The target was 3-hydroxybutyryl-CoA dehydratase from Persicobacter.

Target sequence: MILKVGDRYEYDFSISQEEVNEFAKITGDTNPVHVDPEFAKTSEFGRTVIHGVFGLSIISRVMGTQWPGEGSLYLGQNIEFKGPMYPGDMYRIELEVKRVIGRLHIAVVETNIRHIETDQLVVKGEAKAMNKKTFVS

Starting binder, a nanobody numbered sequentially along its chain: QVQLVESGGGLVQAGGSLRLSCAASGSGGRVQSGGWYRQAPGKQRELVATILDNGRIGYADSVKGRFTISRDNAKNTVYLQMNSLKPEDTAVYYCRHLVFYPGRSETYWGQGTQVTVSS

Structure prediction before any mutation:
């Protein structure tokens, strides 16, 4: 598979409250806004929210296992959280190759997450990735 | 090339039921995300229901408890069972599917099927 500027990939996902709780347990980020429904009910969000970096971890999984897939090295990431993500809601990862440096096998990939129902952009980002087989021109 | 073929629309009395189908034909692709949208005259198109290939499901609040989305992976088909229909459910219903191929994914829309609920 060879990827070029303008090539796109999408992936739909949801994260359950149980998965948020597991992520909090593994990472130690137990901020009650993520894991305590009664606390979150009084917050500015009104419900529990997914850790922003959990969304990034889904992007990392998609890029490492699907597109570009095997052989990918995740070199860097800029990320901006444009809005909250909520457990149980449906989201779309939107990837697009923005630049390829073929001699280095490096690409800059736009990495966005959008809430499916409202069409709200909730994550805006850009990854730098290397793949010797995929980024060749 | 994939075509989404919708069926099952029609005229029904309030309180009645309809079952919509959306089959993905003509490709070696796999539906990762199946979805139903609707558009009433003079209104914006809105999401009704989504089902993922891992079985996770989302519904719009207006249809929760009345509509059920399901899928048959062997037939590459997504269904919307609509019960307890109301006149406000009257709309053109569109399927929108995210389809996976080796090394890419693409979104397709169906042509729409009319659902009319009379009072």

All structures and binding effects described here were predicted by computation, and none was measured.

The first mutant carried G103P in CDR3 of the starting binder, where the backbone of Gly103 hydrogen-bonded to target Trp67. This mutation was predicted to favor binding, and the mutant became the template for further changes. Pro103 kept the bond, while binder Ser105 gained a backbone-to-backbone hydrogen bond with target Glu10 and binder Phe100 lost contact with target Tyr11. Proline restricts the backbone and may have steadied this version of the loop.

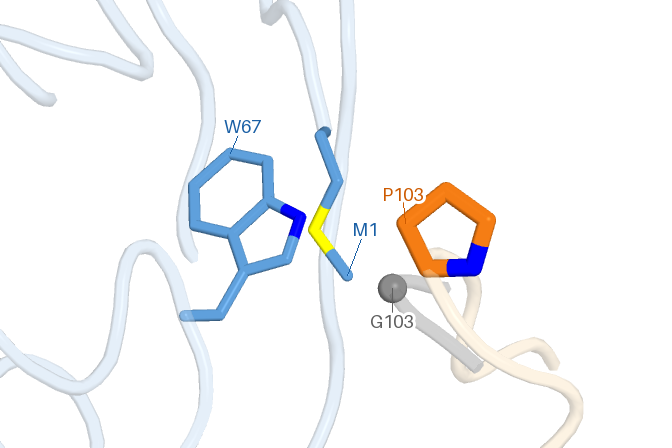
G103P beside target Met1 and Trp67, with the old residue in gray, the new one in orange and the target's residues in blue. Dashes in these pictures mark polar contacts in a single prediction; some don't hold up in repeat predictions, and the text doesn't count them.

Next came I57L+R96Y+L98Y+S105I. Binder Ile57 grazed target Met90, Arg96 sat near the like charge of target Arg92, and Leu98 rested against target Glu10, Tyr11, Asp12 and Arg92. Binder Ser105 touched target Tyr9 and hydrogen-bonded to the backbone of target Glu10. With these mutations made, the binder was expected to bind far worse. No reliable binding pose emerged, so the loss could not be traced to any one change.

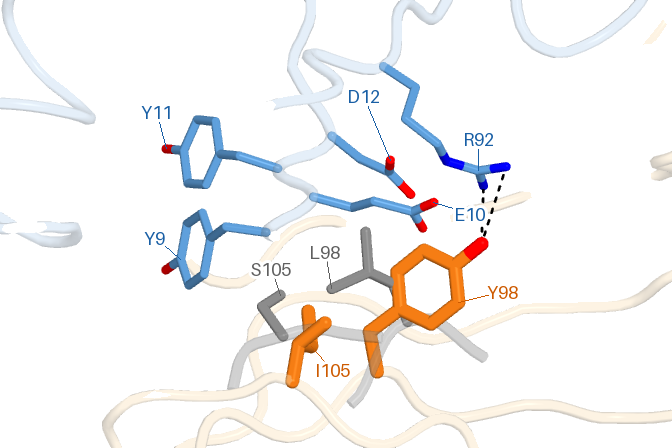
L98Y and S105I with target Tyr9, Glu10, Tyr11, Asp12 and Arg92.

T50Y replaced a CDR2 threonine that lay against target Met90. Predicted affinity decreased sharply. Tyr50 still met Met90, but binder Gln32 left target Tyr11 and Asp12 for a hydrogen bond with target Tyr9. Binder Arg96 gained a salt bridge to target Asp12, and Ser105 a backbone bond to target Arg8. The bulky ring may have shifted the binder into a poorer fit, which the new bonds did not offset.

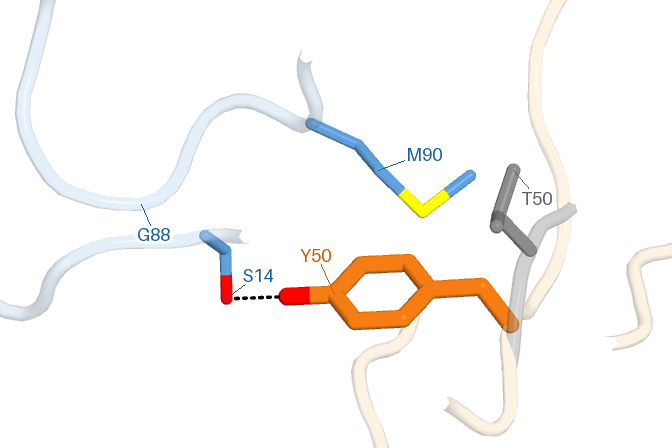
T50Y with target Ser14, Gly88 and Met90.

In S33R+I57L+L98F+R104P, the CDR1 residue replaced was Ser33, which hydrogen-bonded to target Asp12. Binder Leu98 contacted target Glu10 through Asp12 and Arg92, while Ile57 and Arg104 only brushed target Met90 and Tyr9, respectively. The combination was predicted to strongly disfavor binding, and the complex could not be modelled with confidence. Larger side chains at binder positions 33 and 98 may have crowded target Asp12, though neither was tested alone.

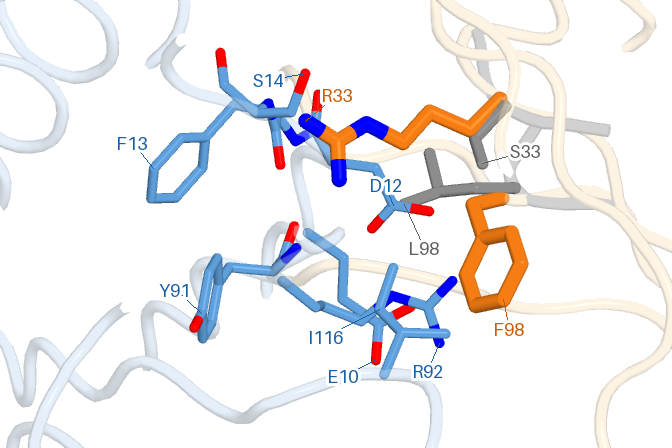
S33R and L98F laid onto the template's pose, near target Glu10, Asp12, Phe13 and Arg92.

R56L changed a CDR2 arginine that formed a salt bridge with target Glu19 and a hydrogen bond to the backbone of target Ser14. With leucine there, the binder was predicted to bind much worse, and it found no dependable pose. A leucine side chain can make neither interaction, which suggested that these polar contacts were an important anchor.

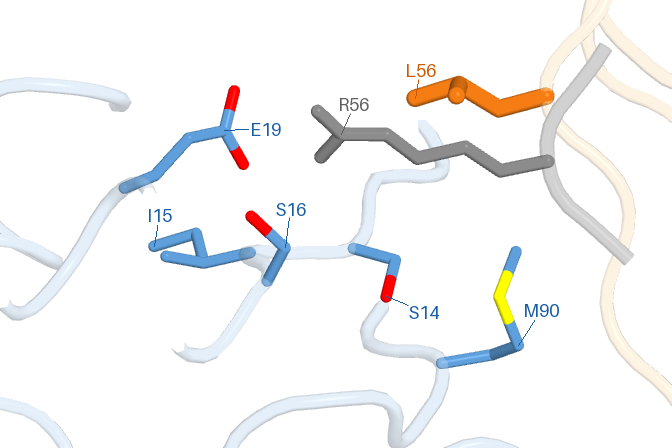
R56L with target Ser14, Ser16, Glu19 and Met90.

G34T+N54D+L98G+F100L spanned all three binding loops. Binder Gly34 and Asn54 had no lasting contact with the target, Leu98 lay against target Glu10 through Asp12 and Arg92, and Phe100 touched target Tyr9. Computed affinity increased, and this mutant became the template. Leu100 reached both Tyr9 and Tyr11 of the target, while Thr34, Asp54 and Gly98 made no persistent contacts. Binder Arg96 gained salt bridges to target Glu10 and Asp12, although Ser105 lost its backbone-to-backbone bond with Glu10. Removing the Leu98 side chain may have let Arg96 reach the acidic residues, but this mutant could not separate the individual effects.

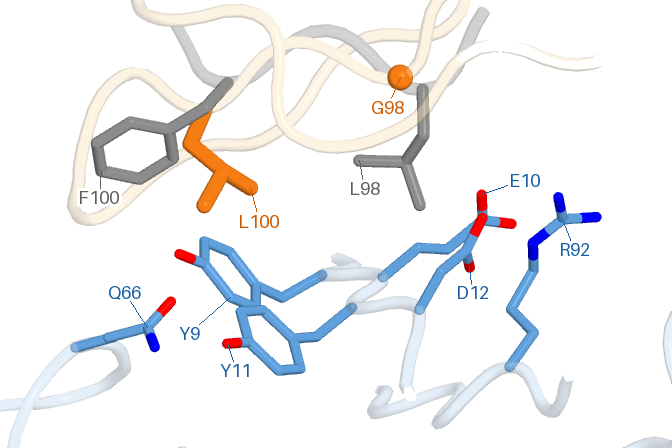
F100L and L98G with target Tyr9, Glu10, Tyr11, Asp12 and Arg92.

R96H altered the CDR3 arginine that now paired with target Glu10 and Asp12 while lying close to target Arg92. The mutation was predicted to disfavor binding. His96 lost the salt bridges and only skimmed Arg92. Histidine is shorter and mostly uncharged, so the lost attraction probably outweighed any relief from repulsion.

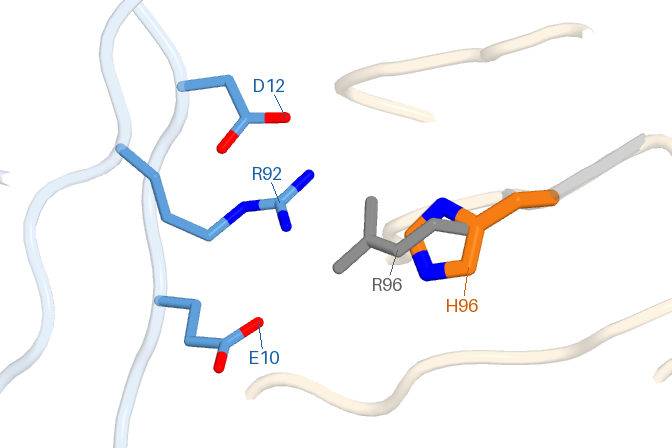
R96H with target Glu10, Asp12 and Arg92.

P103G restored glycine in CDR3, where Pro103 touched target Met1 and bonded through its backbone to target Trp67. With this reversal, the binder was expected to bind better, and the mutant became the template. Gly103 kept the bond to Trp67 but no longer packed against Met1, so the contacts did not explain the gain. Since proline had been favored earlier, the intervening mutations may have changed which backbone shape suited the loop. An accepted mutation can be worth retesting once its neighbors change.

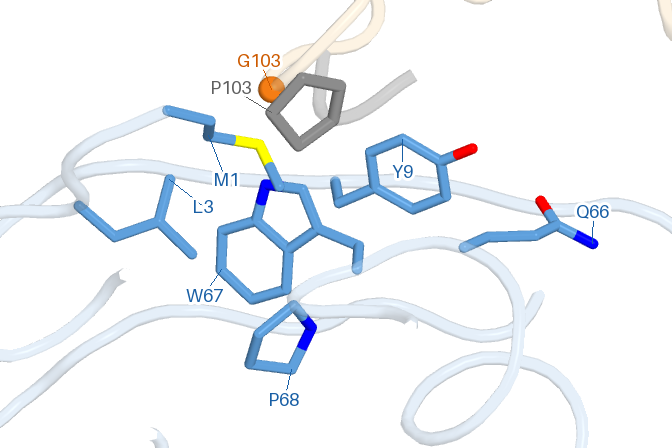
P103G with target Met1, Leu3, Tyr9 and Trp67.

Q32N shortened a CDR1 glutamine that lay against target Tyr11 and Asp12 and hydrogen-bonded to the Asp12 backbone. Predicted affinity stayed about the same, and the template was kept. Asn32 made the same contacts, and binder Leu52 gained one with target Ser14. Either amide apparently had enough reach.

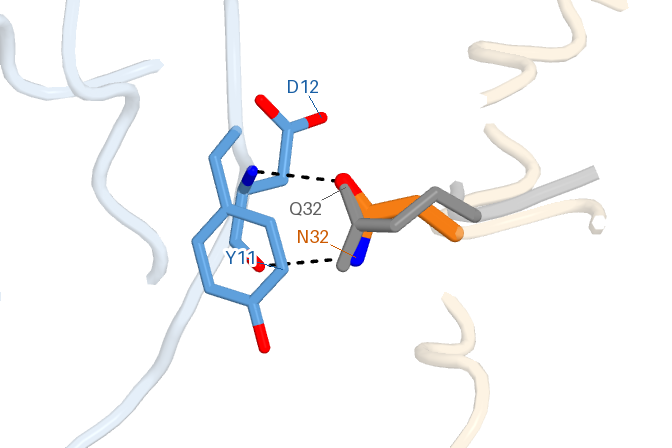
Q32N with target Tyr11 and Asp12.

P102I replaced a CDR3 proline in glancing contact with target Met1. It had a roughly neutral influence on predicted binding and was not carried forward. Ile102 touched Met1 just as lightly, probably lying too far toward the edge of the interface to matter.

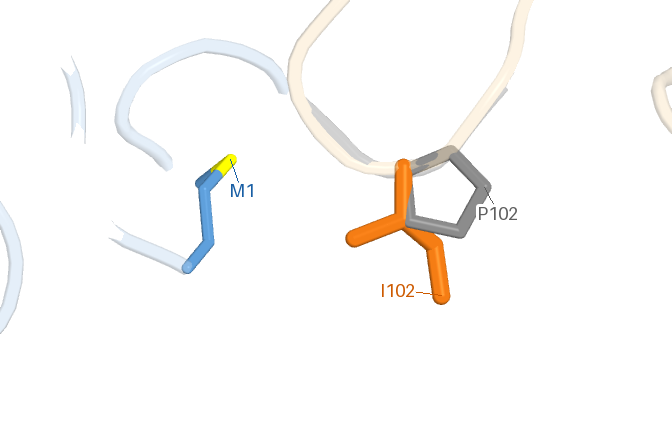
P102I with target Met1.

Q32N+R56T+L100P+G103Y followed. Binder Gln32 contacted target Tyr11 and Asp12, Arg56 held target Ser14 and Glu19, Leu100 lay on target Tyr9 and Tyr11, and Gly103 bonded to target Trp67. With all four replaced, the binder was predicted to bind far worse. Asn32 preserved its contacts, and Tyr103 kept the backbone bond while adding contact with target Met1. Thr56 rested against target Ser14 and Met90 without the arginine's polar bonds, and Pro100 lost target Tyr11. The losses at binder positions 56 and 100 were plausible causes, though neither was isolated here.

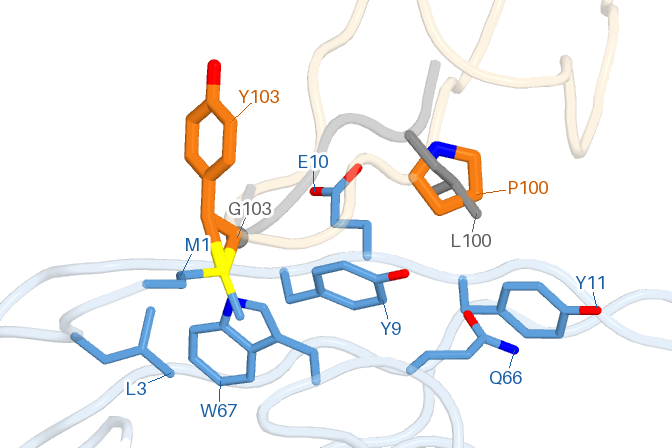
G103Y and L100P with target Met1, Tyr9, Tyr11 and Trp67.

S105N enlarged the CDR3 serine that touched target Tyr9 and hydrogen-bonded to the backbone of target Glu10. Modelled affinity decreased. Asn105 kept these interactions and also packed against Glu10, but binder Leu100 lost contact with target Tyr11. The larger side chain may have nudged the loop, gaining a local contact at the cost of a more useful one.

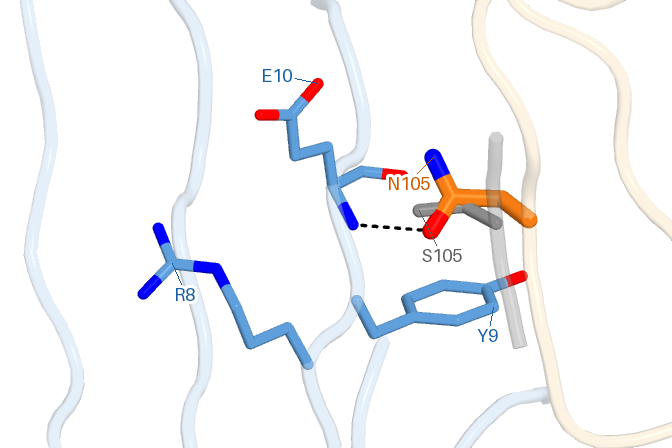
S105N with target Arg8, Tyr9 and Glu10.

G58L+R96L+R104S+S105N combined that mutation with three others. Binder Gly58 brushed target Met90, and Arg104 brushed target Arg8, Tyr9 and Trp67. In this template, binder Arg96 formed a salt bridge with target Glu10 near target Arg92, and Ser105 met target Tyr9 and Glu10. The set was predicted to disfavor binding heavily and gave no trustworthy pose. Losing the charge at position 96 while adding the unfavorable Asn105 probably contributed.

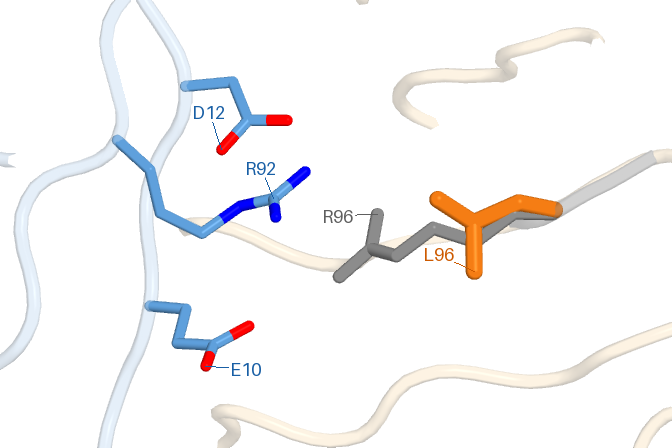
R96L laid onto the template's pose, with target Glu10, Asp12 and Arg92.

R56W+R96Y+Y101F+S105G changed the binder arginines paired with target Glu19 and Glu10, a tyrosine that grazed target Tyr9, and the serine bonded to the target's Glu10 backbone. Once these mutations were made, the binder was expected to bind much worse. Its placement on the target was too uncertain to assign contacts. Neither aromatic replacement for arginine could form a salt bridge, which was a likely part of the loss.

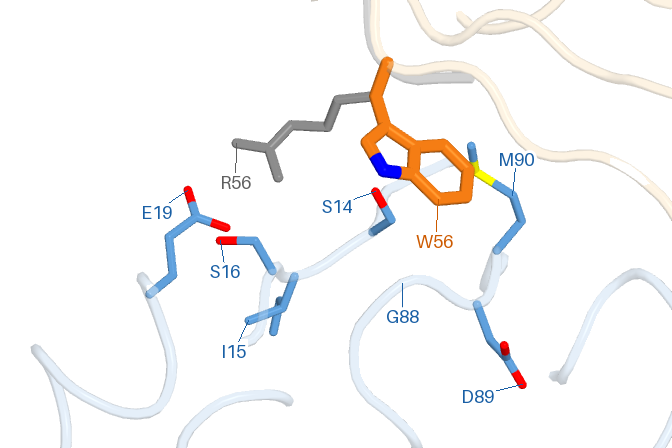
R56W laid onto the template's pose, with target Ser14, Glu19 and Met90.

R96T changed only the CDR3 arginine that paired with target Glu10 beside target Arg92. Predicted affinity fell. Thr96 made no sustained contact with the target. As with histidine, the result suggested that this position benefited from a long, positively charged side chain despite the like charge nearby.

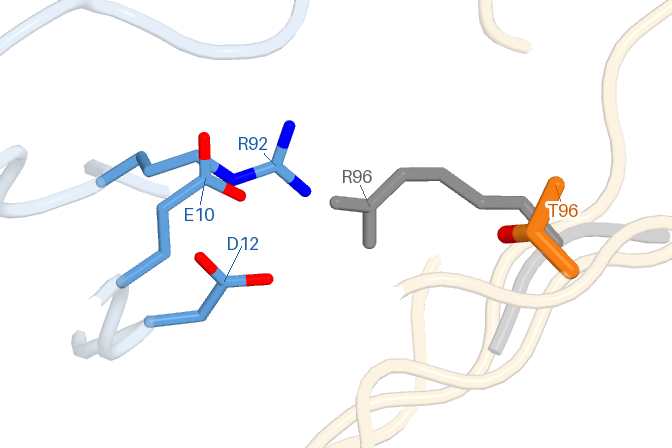
R96T with target Glu10, Asp12 and Arg92.

L100F returned phenylalanine to CDR3, where Leu100 lay against target Tyr9 and Tyr11. This reversal was computed to disfavor binding. Phe100 touched the same tyrosines, so the contacts alone did not explain the difference, though the smaller leucine may have fitted them more comfortably. The mutant isolated one part of the earlier four-mutation gain and supported leucine in this template.

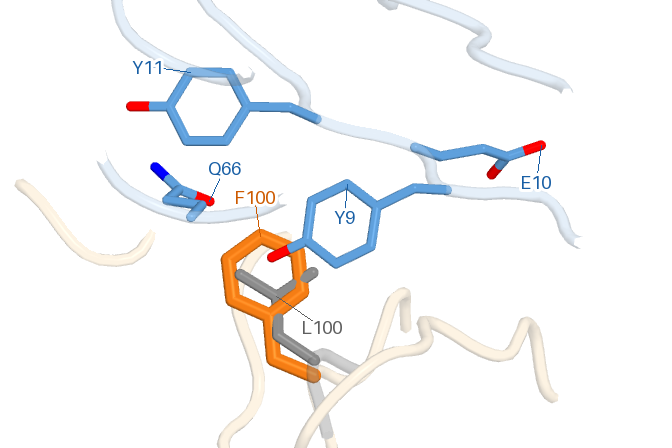
L100F with target Tyr9, Glu10, Tyr11 and Gln66.

S33D+L52I+G103L+S105T altered residues across the interface. Binder Ser33 hydrogen-bonded to target Asp12, Leu52 nestled against target Asp12, Phe13 and Met90, Gly103 bonded to target Trp67, and Ser105 met target Tyr9 and Glu10. With these changes, the binder was predicted to bind far worse, and no convincing pose was found. Repulsion between binder Asp33 and target Asp12 was one possible cause, but the other mutations could also have contributed.

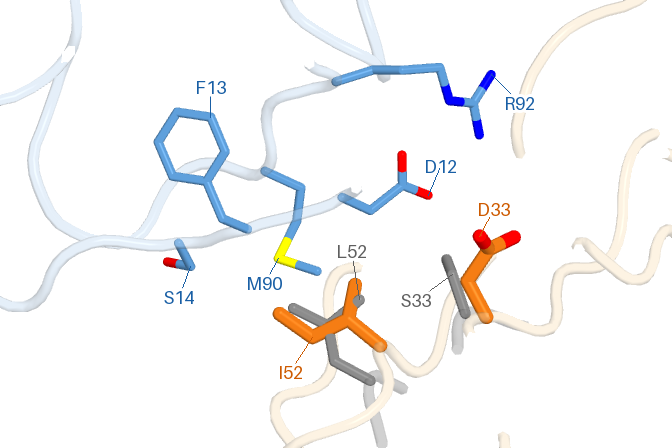
L52I and S33D with target Asp12, Phe13, Ser14 and Met90.

T50V swapped a hydroxyl for a methyl group on the CDR2 threonine beside target Met90. Expected affinity was essentially unchanged, and the template was kept. Val50 maintained the contact with Met90. Together with the tyrosine result, this suggested that size mattered more here than polarity.

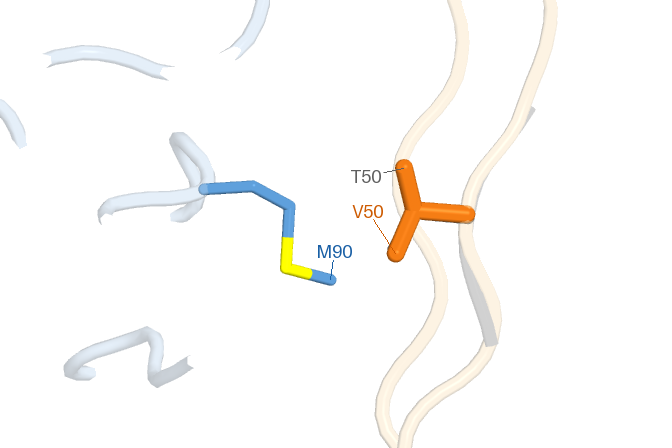
T50V with target Met90.

The best design overall was the template obtained when Gly103 was restored. It carried G34T+N54D+L98G+F100L, had a confidently modelled interface, and was predicted to bind far better than the starting nanobody.

Final sequence: QVQLVESGGGLVQAGGSLRLSCAASGSGGRVQSTGWYRQAPGKQRELVATILDDGRIGYADSVKGRFTISRDNAKNTVYLQMNSLKPEDTAVYYCRHGVLYPGRSETYWGQGTQVTVSS

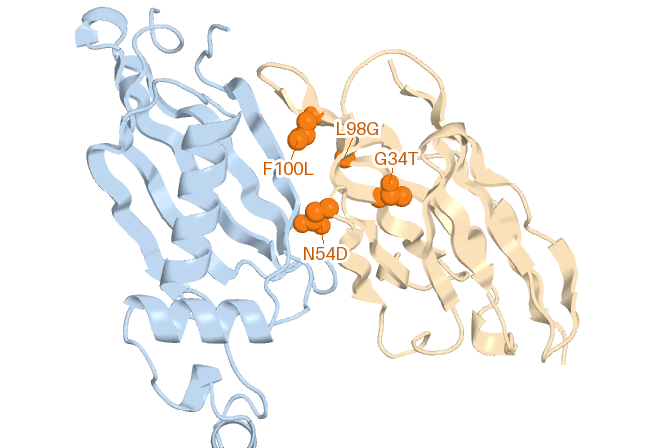
The whole final complex, with the target in pale blue, the binder in pale orange and the side chains that differ from the start as orange spheres.

The predictions favored a binder that lay along the target strand from Tyr9 to Phe13, with arginines reaching acidic partners. Binder Arg56 paired with target Glu19 and bonded to the backbone of target Ser14, while binder Arg96 paired with target Glu10. Leucine was preferred to phenylalanine at binder position 100, against target Tyr9 and Tyr11, and serine to asparagine at position 105, beside the target's Glu10 backbone. Binder position 50 suited a compact threonine or valine against target Met90, and position 32 accepted either amide at target Asp12. Position 103 held target Trp67 through its backbone, with glycine favored over proline in the final loop.

Binder Ser33 at target Asp12, Leu52 at target Phe13 and Met90, and framework Leu47 at target Ile116 and Glu117 completed the modelled interface, although none was tested alone. The separate value of binder Thr34, Asp54 and Gly98 also remained open. The predictions argued against replacing Arg56 or Arg96 with uncharged residues, placing a large ring at position 50, or enlarging Leu100 or Ser105. Less certainly, because they appeared only in combinations, charged residues at binder position 33 and aromatic ones at position 98 were also best avoided.